Reading a nanobody interface on the anti-sigma F factor antagonist

The target is the anti-sigma F factor antagonist of Bacillota, a protein that helps regulate sporulation. The site is mostly helical, with a hydrophobic surface interrupted by glycines and bordered by positively charged side chains.

The target sequence is: MNIQFVEDGQVLTIKLKGELDHHGADQVRVLIDEKIKNNDYRKLVIDFKNLDFIDSSGIGFIIGRYKLIRKRKGLIEIVNANKKVRRILDMSGIGKIINIIGG

The binder is a nanobody of 124 residues, which starts as: QVQLVESGGGLVQAGGSLRLSCAASGFTVSSYATGWYRQAPGKQRELVAAINSGGTTIYGDSVKGRFTISRGNAKNTVYLQMNSLSVEDTAVYYCARIIRDDDGEIWPILLEYWGQGTQVTVSS

Predicted complex (target, then binder):
Amino acid sequence: MNIQFVEDGQVLTIKLKGELDHHGADQVRVLIDEKIKNNDYRKLVIDFKNLDFIDSSGIGFIIGRYKLIRKRKGLIEIVNANKKVRRILDMSGIGKIINIIGG
Amino acid sequence: QVQLVESGGGLVQAGGSLRLSCAASGFTVSSYATGWYRQAPGKQRELVAAINSGGTTIYGDSVKGRFTISRGNAKNTVYLQMNSLSVEDTAVYYCARIIRDDDGEIWPILLEYWGQGTQVTVSS
């Protein structure tokens, strides 16, 4: 799992590359949490363009970042999920909590 | 391989009772949160009841007081006792494992595994 940050004011875009499972989430958790903690972002954009796979551990990880940004009354969204990943997100019900934009 | 298999559905008269069972394999039910959900034709899936690893339960408003969720850890099975059934309870009932976040909090709206479902039909 690799990540790239893109900042625009109070918007942080987190570009994920690879597989967001238990192992992938563990690899990036501290980096993402420190980036959010040490800055005053009010919106997180989780970019799934290069994400090949997600499971329940990955969804639980995304919910954890939702909880972090919501503490400061911020927003979160998921963008650019491919059809396979989008189907998993839809079946999980996460779209009822977090906006899923595009594909 | 995680698997959930529902049983115990069927046709029942209004006012009657049914007990649903959800046999789990590939995980220990006492270590996860599990719930019962239902979907009637043309409607969205809704929460009926959930139980977390610590044994705390929640119920949907329409079934509170009539339905009871429980688990049998020795049989690795989750149960739904349904009493005072009405026509509005007619649906396919699904057992599901609920997503847990990084802090261990469960989110009953978020499902990671679910079974094929068992039909419950309540006749007047």

Residues are numbered sequentially along each chain, not by an antibody scheme. All structures and binding effects described here are computed, and none has been measured.

The starting binder meets the target mainly through its third complementarity-determining loop, CDR3, where all the changes below lie. Each variant is compared with its parent, the best design so far, and a change is carried forward only if it improves on that parent.

Is it true that changing leucine 110 to threonine alters predicted binding, and if so, which way? Yes, the variant is predicted to bind more poorly. The binder's Leu110 rests against the target's Ile63, Gly93, Ile94 and Ile97, whereas the variant cannot be placed reliably. Threonine is shorter and carries a hydroxyl, so it probably covers this oily patch less well.

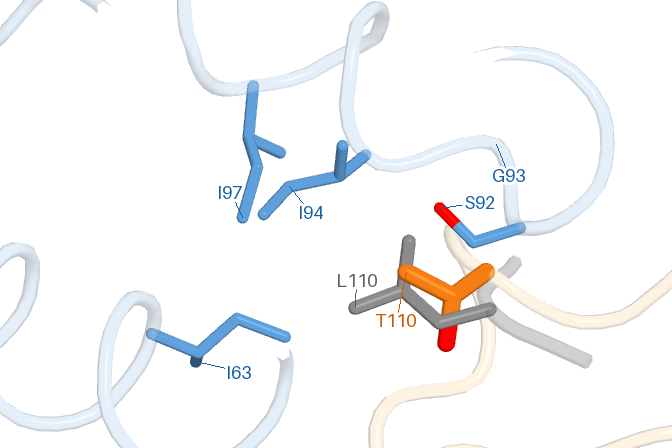
Leucine 110 to threonine, with the old side chain in gray, the new one in orange, and target residues including Ile63, Gly93, Ile94 and Ile97 in blue. In every panel, a dashed line is a polar contact in that particular model; a bond that most other predictions lack is treated as absent in the text.

What does isoleucine 109 to leucine do to the binder's affinity? It lowers the predicted affinity. Ile109 lies against the target's Lys96 and Ile97, and with leucine no dependable complex emerges. The two side chains have the same size and similar hydrophobicity, which suggests that the position of the branch matters.

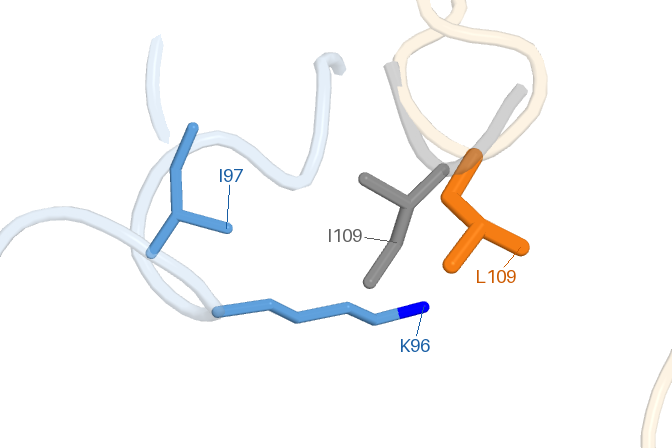
Isoleucine 109 to leucine, beside target Lys96 and Ile97.

If you try leucine 110 to phenylalanine, what do you anticipate? The prediction is a large decline. Leucine's fit against the target's Ile63, Gly93, Ile94 and Ile97 gives way to an uncertain binding arrangement. Hydrophobicity alone seems insufficient, perhaps because a rigid ring cannot occupy the same space.

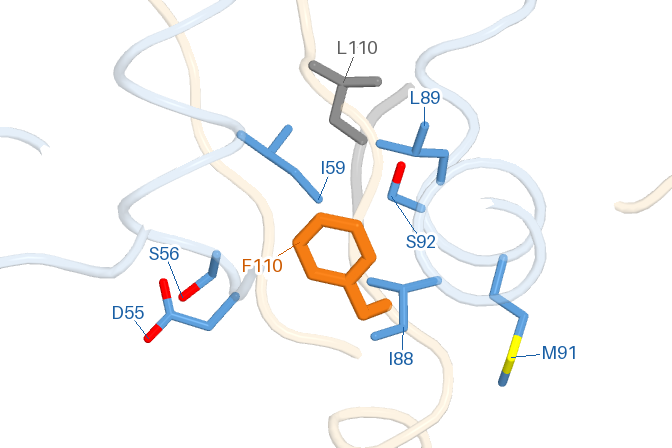
Leucine 110 to phenylalanine, laid onto the parent's pose, with target residues including Ser56, Ile59, Met91 and Ser92.

Does the leucine 110 to tyrosine variant gain or lose affinity? It loses predicted affinity. Again an aromatic ring replaces the leucine on the target's isoleucine patch, and again the binder has no trustworthy placement. Poor shape matching is a plausible cause, though the contacts do not explain why tyrosine costs less than phenylalanine.

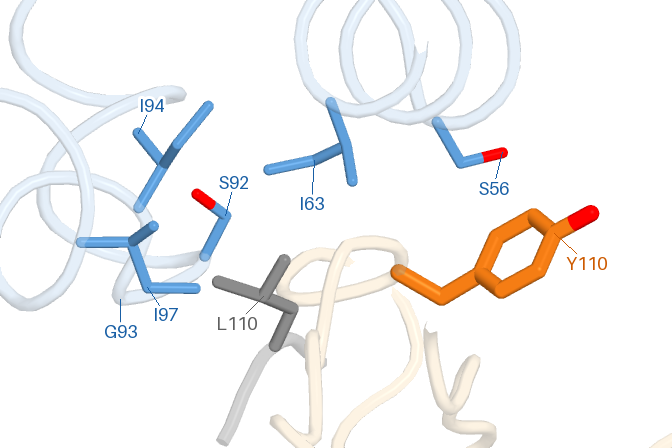
Leucine 110 to tyrosine, laid onto the parent's pose, near target Ile63, Gly93, Ile94 and Ile97.

Is leucine 111 to valine a gain, a loss or a wash? It is a large predicted gain, and this variant becomes the parent. Leu111 makes a backbone-to-backbone hydrogen bond with the target's Ser92, while Val111 only grazes that residue and Met91.

The new contacts appear elsewhere in the loop. The binder's Asp102 gains a backbone hydrogen bond with target Gly60 and contact with target Phe61, and the binder's Ile109 gains a backbone hydrogen bond to target Lys96. In exchange, the binder gives up Leu110's contact with target Ile94, Glu112's hydrogen bond to target Ser56, and framework Trp114's contact with target Met91. Valine is smaller and branches close to the backbone, so it may favor a loop shape that sits better overall.

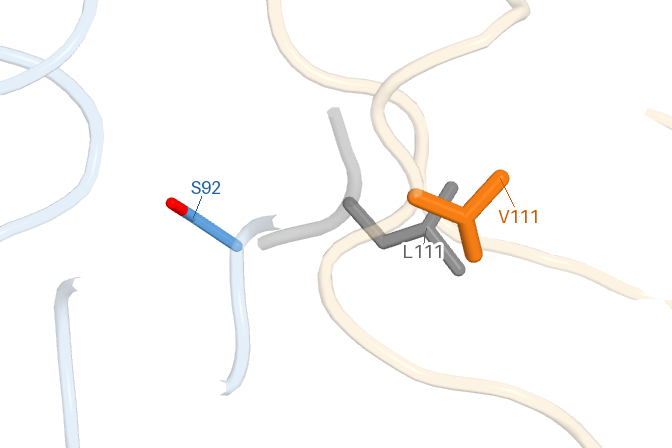
Leucine 111 to valine, beside target Ser92.

Would you agree with a colleague who expects tyrosine 113 to phenylalanine to weaken binding? No, predicted binding is comparable, and the parent keeps its tyrosine. Tyr113 only brushes the target's Met91, and Phe113 makes no lasting contact, so the hydroxyl appears to contribute little.

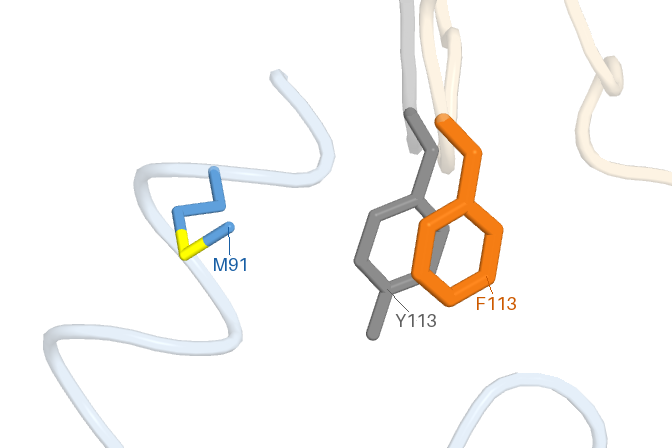
Tyrosine 113 to phenylalanine, near target Met91.

What does leucine 110 to proline do to affinity? It lowers the computed affinity sharply. In this parent Leu110 touches the target's Ile63 and Gly93, but the proline variant finds no convincing position. Proline has less reach and restricts the backbone, and either property could spoil the fit.

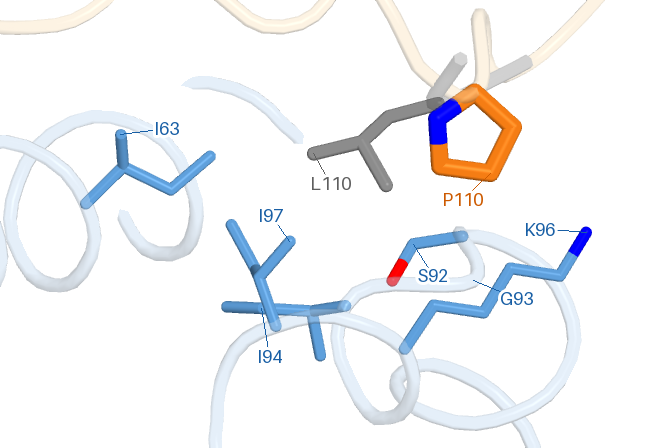
Leucine 110 to proline, with target residues including Ile63, Gly93 and Ile97.

What would you expect from isoleucine 99 to glycine? A steep decline in binding is predicted. Ile99 sits against the target's Ile59 and Ser92, while Gly99 holds no steady contact, and the binder's Ile109 loses its hydrogen bond to target Lys96. Removing the side chain probably both uncovers hydrophobic surface and loosens the loop.

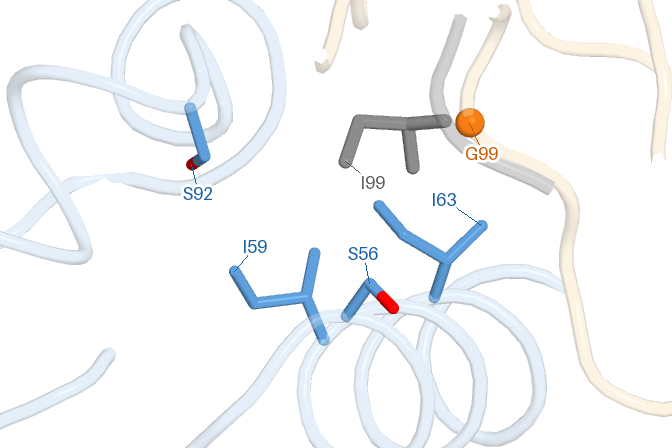
Isoleucine 99 to glycine, with target Ser56, Ile59, Ile63 and Ser92.

Does aspartate 102 to alanine gain or lose affinity? It loses a great deal of predicted affinity. Asp102 forms salt bridges with the target's Arg29 and Arg65, alongside its backbone bond with Gly60 and its contact with Phe61. The variant cannot be positioned with confidence, likely because alanine offers the arginines no negative charge.

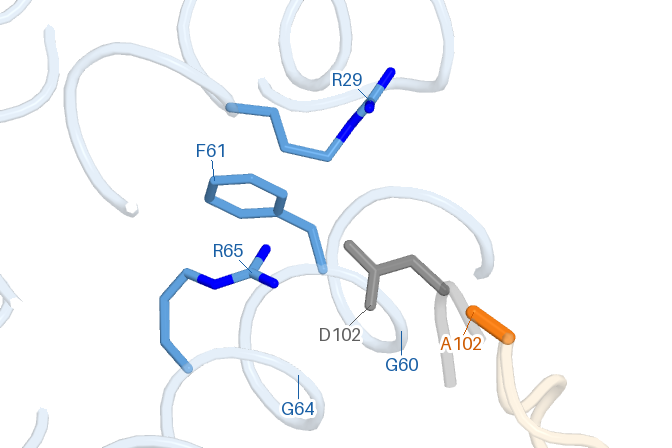
Aspartate 102 to alanine, near target Arg29, Gly60, Phe61 and Arg65.

How about aspartate 101 to serine: gain, loss or wash? It is a large predicted loss. Asp101 lies against the target's Ile63 and Lys67 and forms a salt bridge with that lysine. With serine the bound arrangement is unresolved, which suggests that a neutral hydroxyl cannot stand in for the carboxylate.

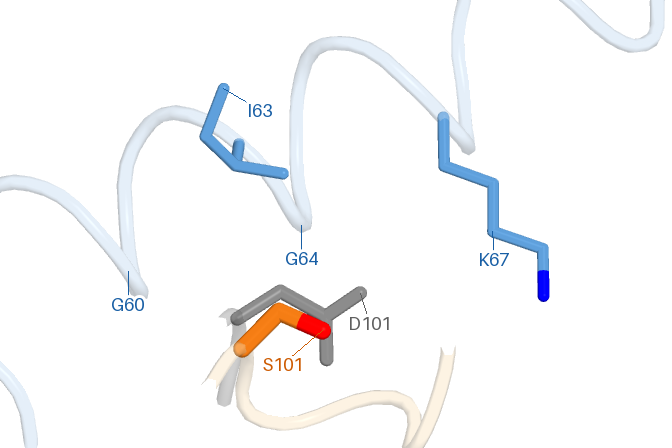
Aspartate 101 to serine, with target Gly60, Ile63, Gly64 and Lys67.

If colleagues disagree over whether glutamate 112 to histidine binds more poorly or more strongly than the parent, which side do you take? The prediction is poorer binding. Both side chains touch the target's Ser56. The binder's Val111 gains a backbone hydrogen bond with target Ser92, while its Ile109 loses the one to target Lys96, so the cost may come from a shift in the loop.

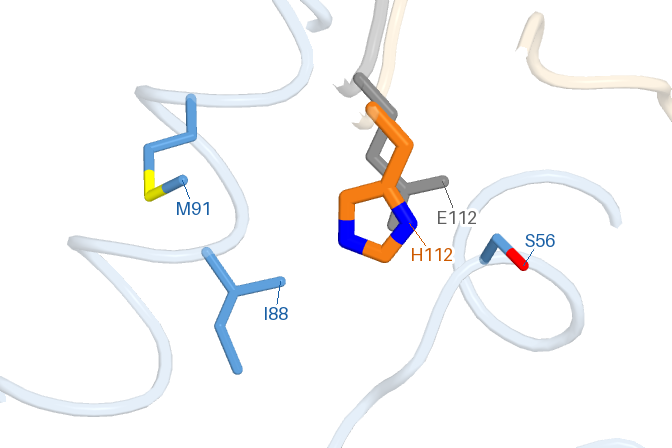
Glutamate 112 to histidine, with target Ser56, Ile88 and Met91.

How does valine 111 to tyrosine affect affinity? It greatly lowers the modelled affinity. Like valine, tyrosine only skims the target's Met91 and Ser92. The binder's Glu112 recovers its hydrogen bond to target Ser56, but its Asp102 loses the backbone bond with target Gly60. The leucine version shares both features, which supports the idea that larger residues at 111 seat the loop less favorably.

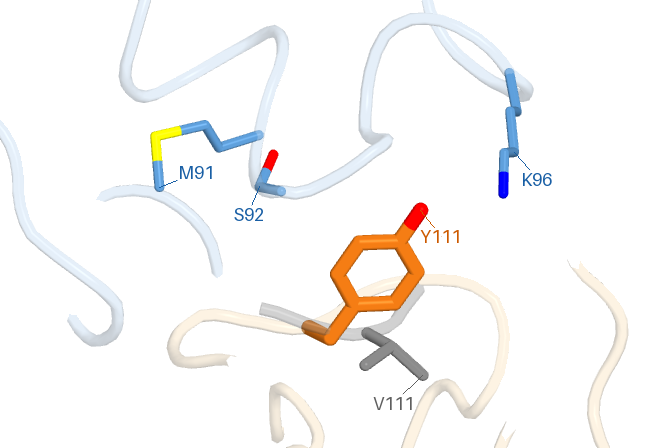
Valine 111 to tyrosine, with target Met91, Ser92 and Lys96.

If you try glutamate 105 to threonine, what outcome do you foresee? Predicted binding falls steeply. Glu105 makes a salt bridge with the target's Lys67, and the threonine variant yields no reliable complex. The binder's Asp101 and Asp103 also pair with that lysine, yet they apparently cannot make up for glutamate's charge and reach.

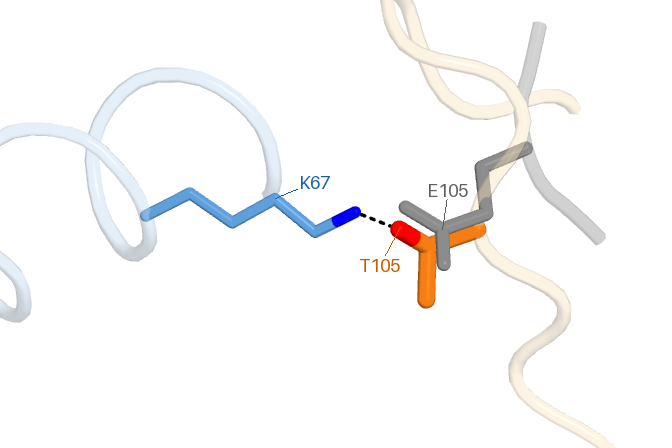
Glutamate 105 to threonine, beside target Lys67.

Is affinity gained or lost on changing tryptophan 107 to tyrosine? Much of the predicted affinity is lost. Trp107 spans the target's Ile63, Tyr66, Lys67 and Ile97. Tyr107 keeps the others but no longer reaches Tyr66, and the binder's Ile109 loses its hydrogen bond to target Lys96. The broader double ring seems better able to cover this surface and steady its neighbors.

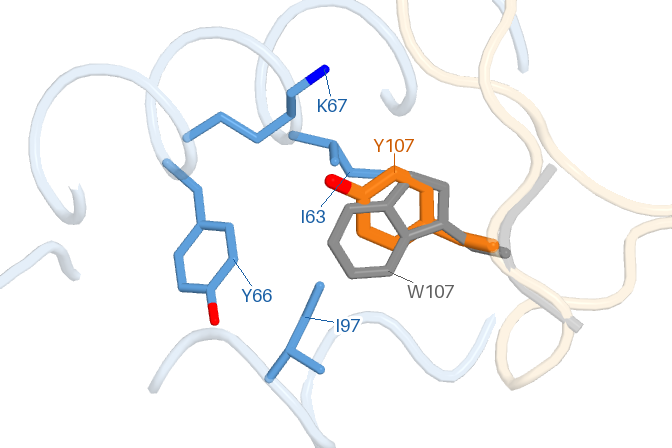
Tryptophan 107 to tyrosine, with target Ile63, Tyr66, Lys67 and Ile97.

Is arginine 100 to histidine a gain, a loss or a wash? It is a predicted gain, and the variant, which also carries Val111, becomes the parent. Arg100 makes only glancing contact with the target's Ser56 and Gly60, and His100 with Gly60 alone. However, the binder's Tyr32 in CDR1 now meets target Ser56, and its Asp101 meets target Gly60. A shorter, mostly neutral side chain may let the binder settle closer to this positively charged site.

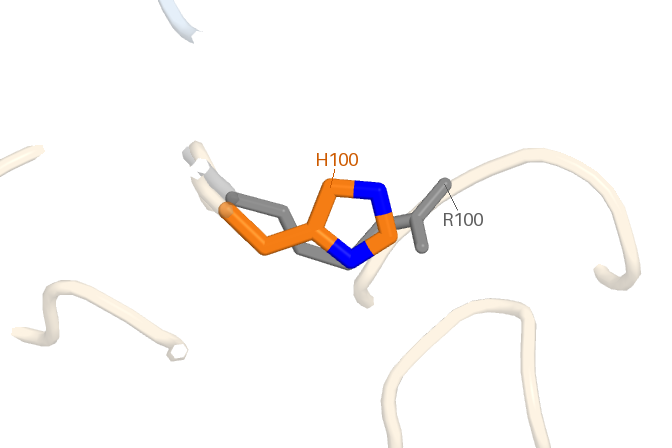
Arginine 100 to histidine, with no target residue close enough to be drawn.

Would you tell a colleague that aspartate 101 to histidine binds more strongly or more poorly than this parent? It is predicted to bind far more poorly. Asp101 now touches the target's Gly60, Ile63 and Lys67 and retains its salt bridge, whereas the variant has no well-defined placement. As with serine, the missing negative charge is a likely cause.

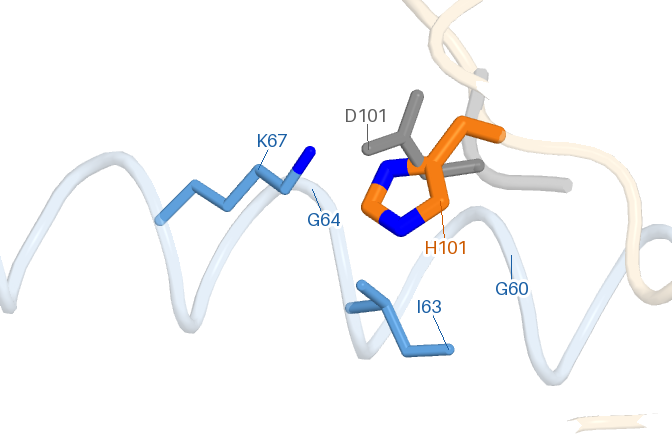
Aspartate 101 to histidine, with target Gly60, Ile63, Gly64 and Lys67.

What does aspartate 101 to arginine do to affinity? It lowers the predicted affinity greatly. The change puts a long, positive side chain where aspartate pairs with the target's Lys67, and no credible complex results. Repulsion may contribute, but the feature shared by serine, histidine and arginine is the absence of a carboxylate.

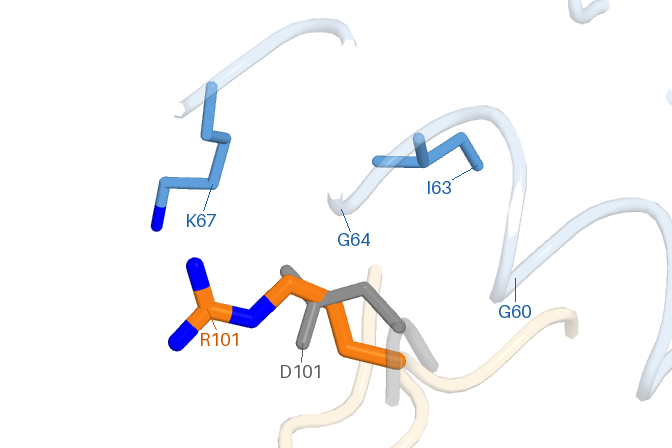
Aspartate 101 to arginine, with target Gly60, Ile63, Gly64 and Lys67.

What do you anticipate from aspartate 102 to glutamate? Computed binding declines. Glu102 keeps the salt bridges with the target's Arg29 and Arg65 but lacks the backbone bond with Gly60. The binder's Ile99 also loses contact with target Ser56, and its Asp101 no longer nestles against target Gly60 and Lys67. The extra methylene probably preserves charge pairing at the price of displacing the loop.

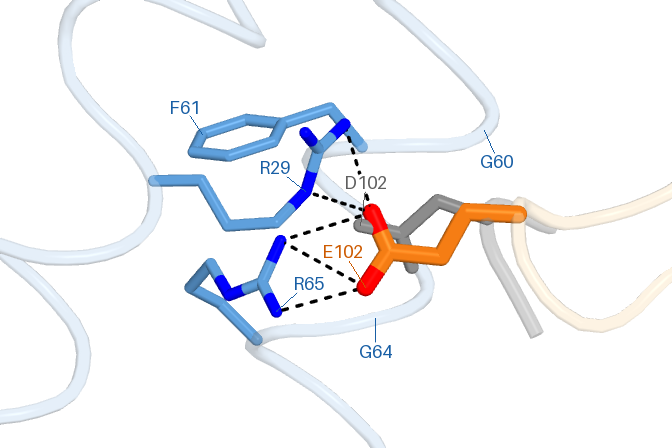
Aspartate 102 to glutamate, near target Arg29, Gly60, Phe61 and Arg65.

The best design overall combines leucine 111 to valine with arginine 100 to histidine. It is predicted to bind far better than the start, with moderate confidence in the modelled interface.

Its sequence is: QVQLVESGGGLVQAGGSLRLSCAASGFTVSSYATGWYRQAPGKQRELVAAINSGGTTIYGDSVKGRFTISRGNAKNTVYLQMNSLSVEDTAVYYCARIIHDDDGEIWPILVEYWGQGTQVTVSS

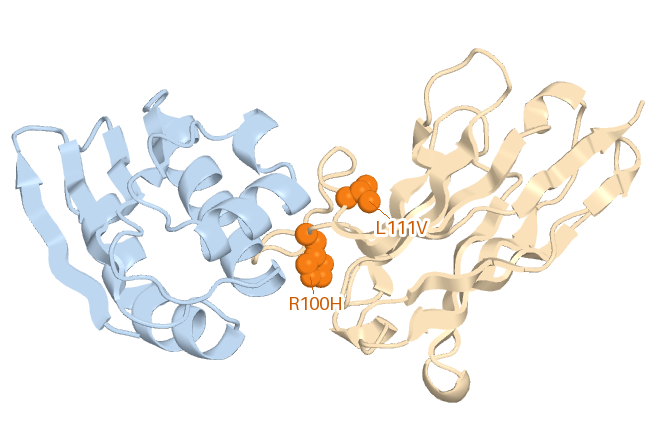
The final complex, with the target in pale blue, the binder in pale orange, and the side chains that differ from the start as orange spheres.

Against this target, the predictions favor an acidic CDR3 with closely fitted hydrophobic side chains. The binder's Asp101 and Glu105 pair with target Lys67, joined by Asp103, whose contribution is untested. At binder position 102, the short aspartate is preferred for reaching target Arg29 and Arg65 while keeping the backbone bonded to Gly60. For the hydrophobic surface, the predictions favor isoleucine at binder positions 99 and 109, the broad tryptophan at 107, and leucine at 110.

Positions that hardly touch the target also count: the predictions prefer compact valine at binder position 111 and histidine over arginine at 100, while 113 accepts tyrosine or phenylalanine. They argue against removing the tested acids, including Glu112, against shrinking 99 or 107, against bulk at 111, and against threonine, proline or the tested aromatic rings at 110.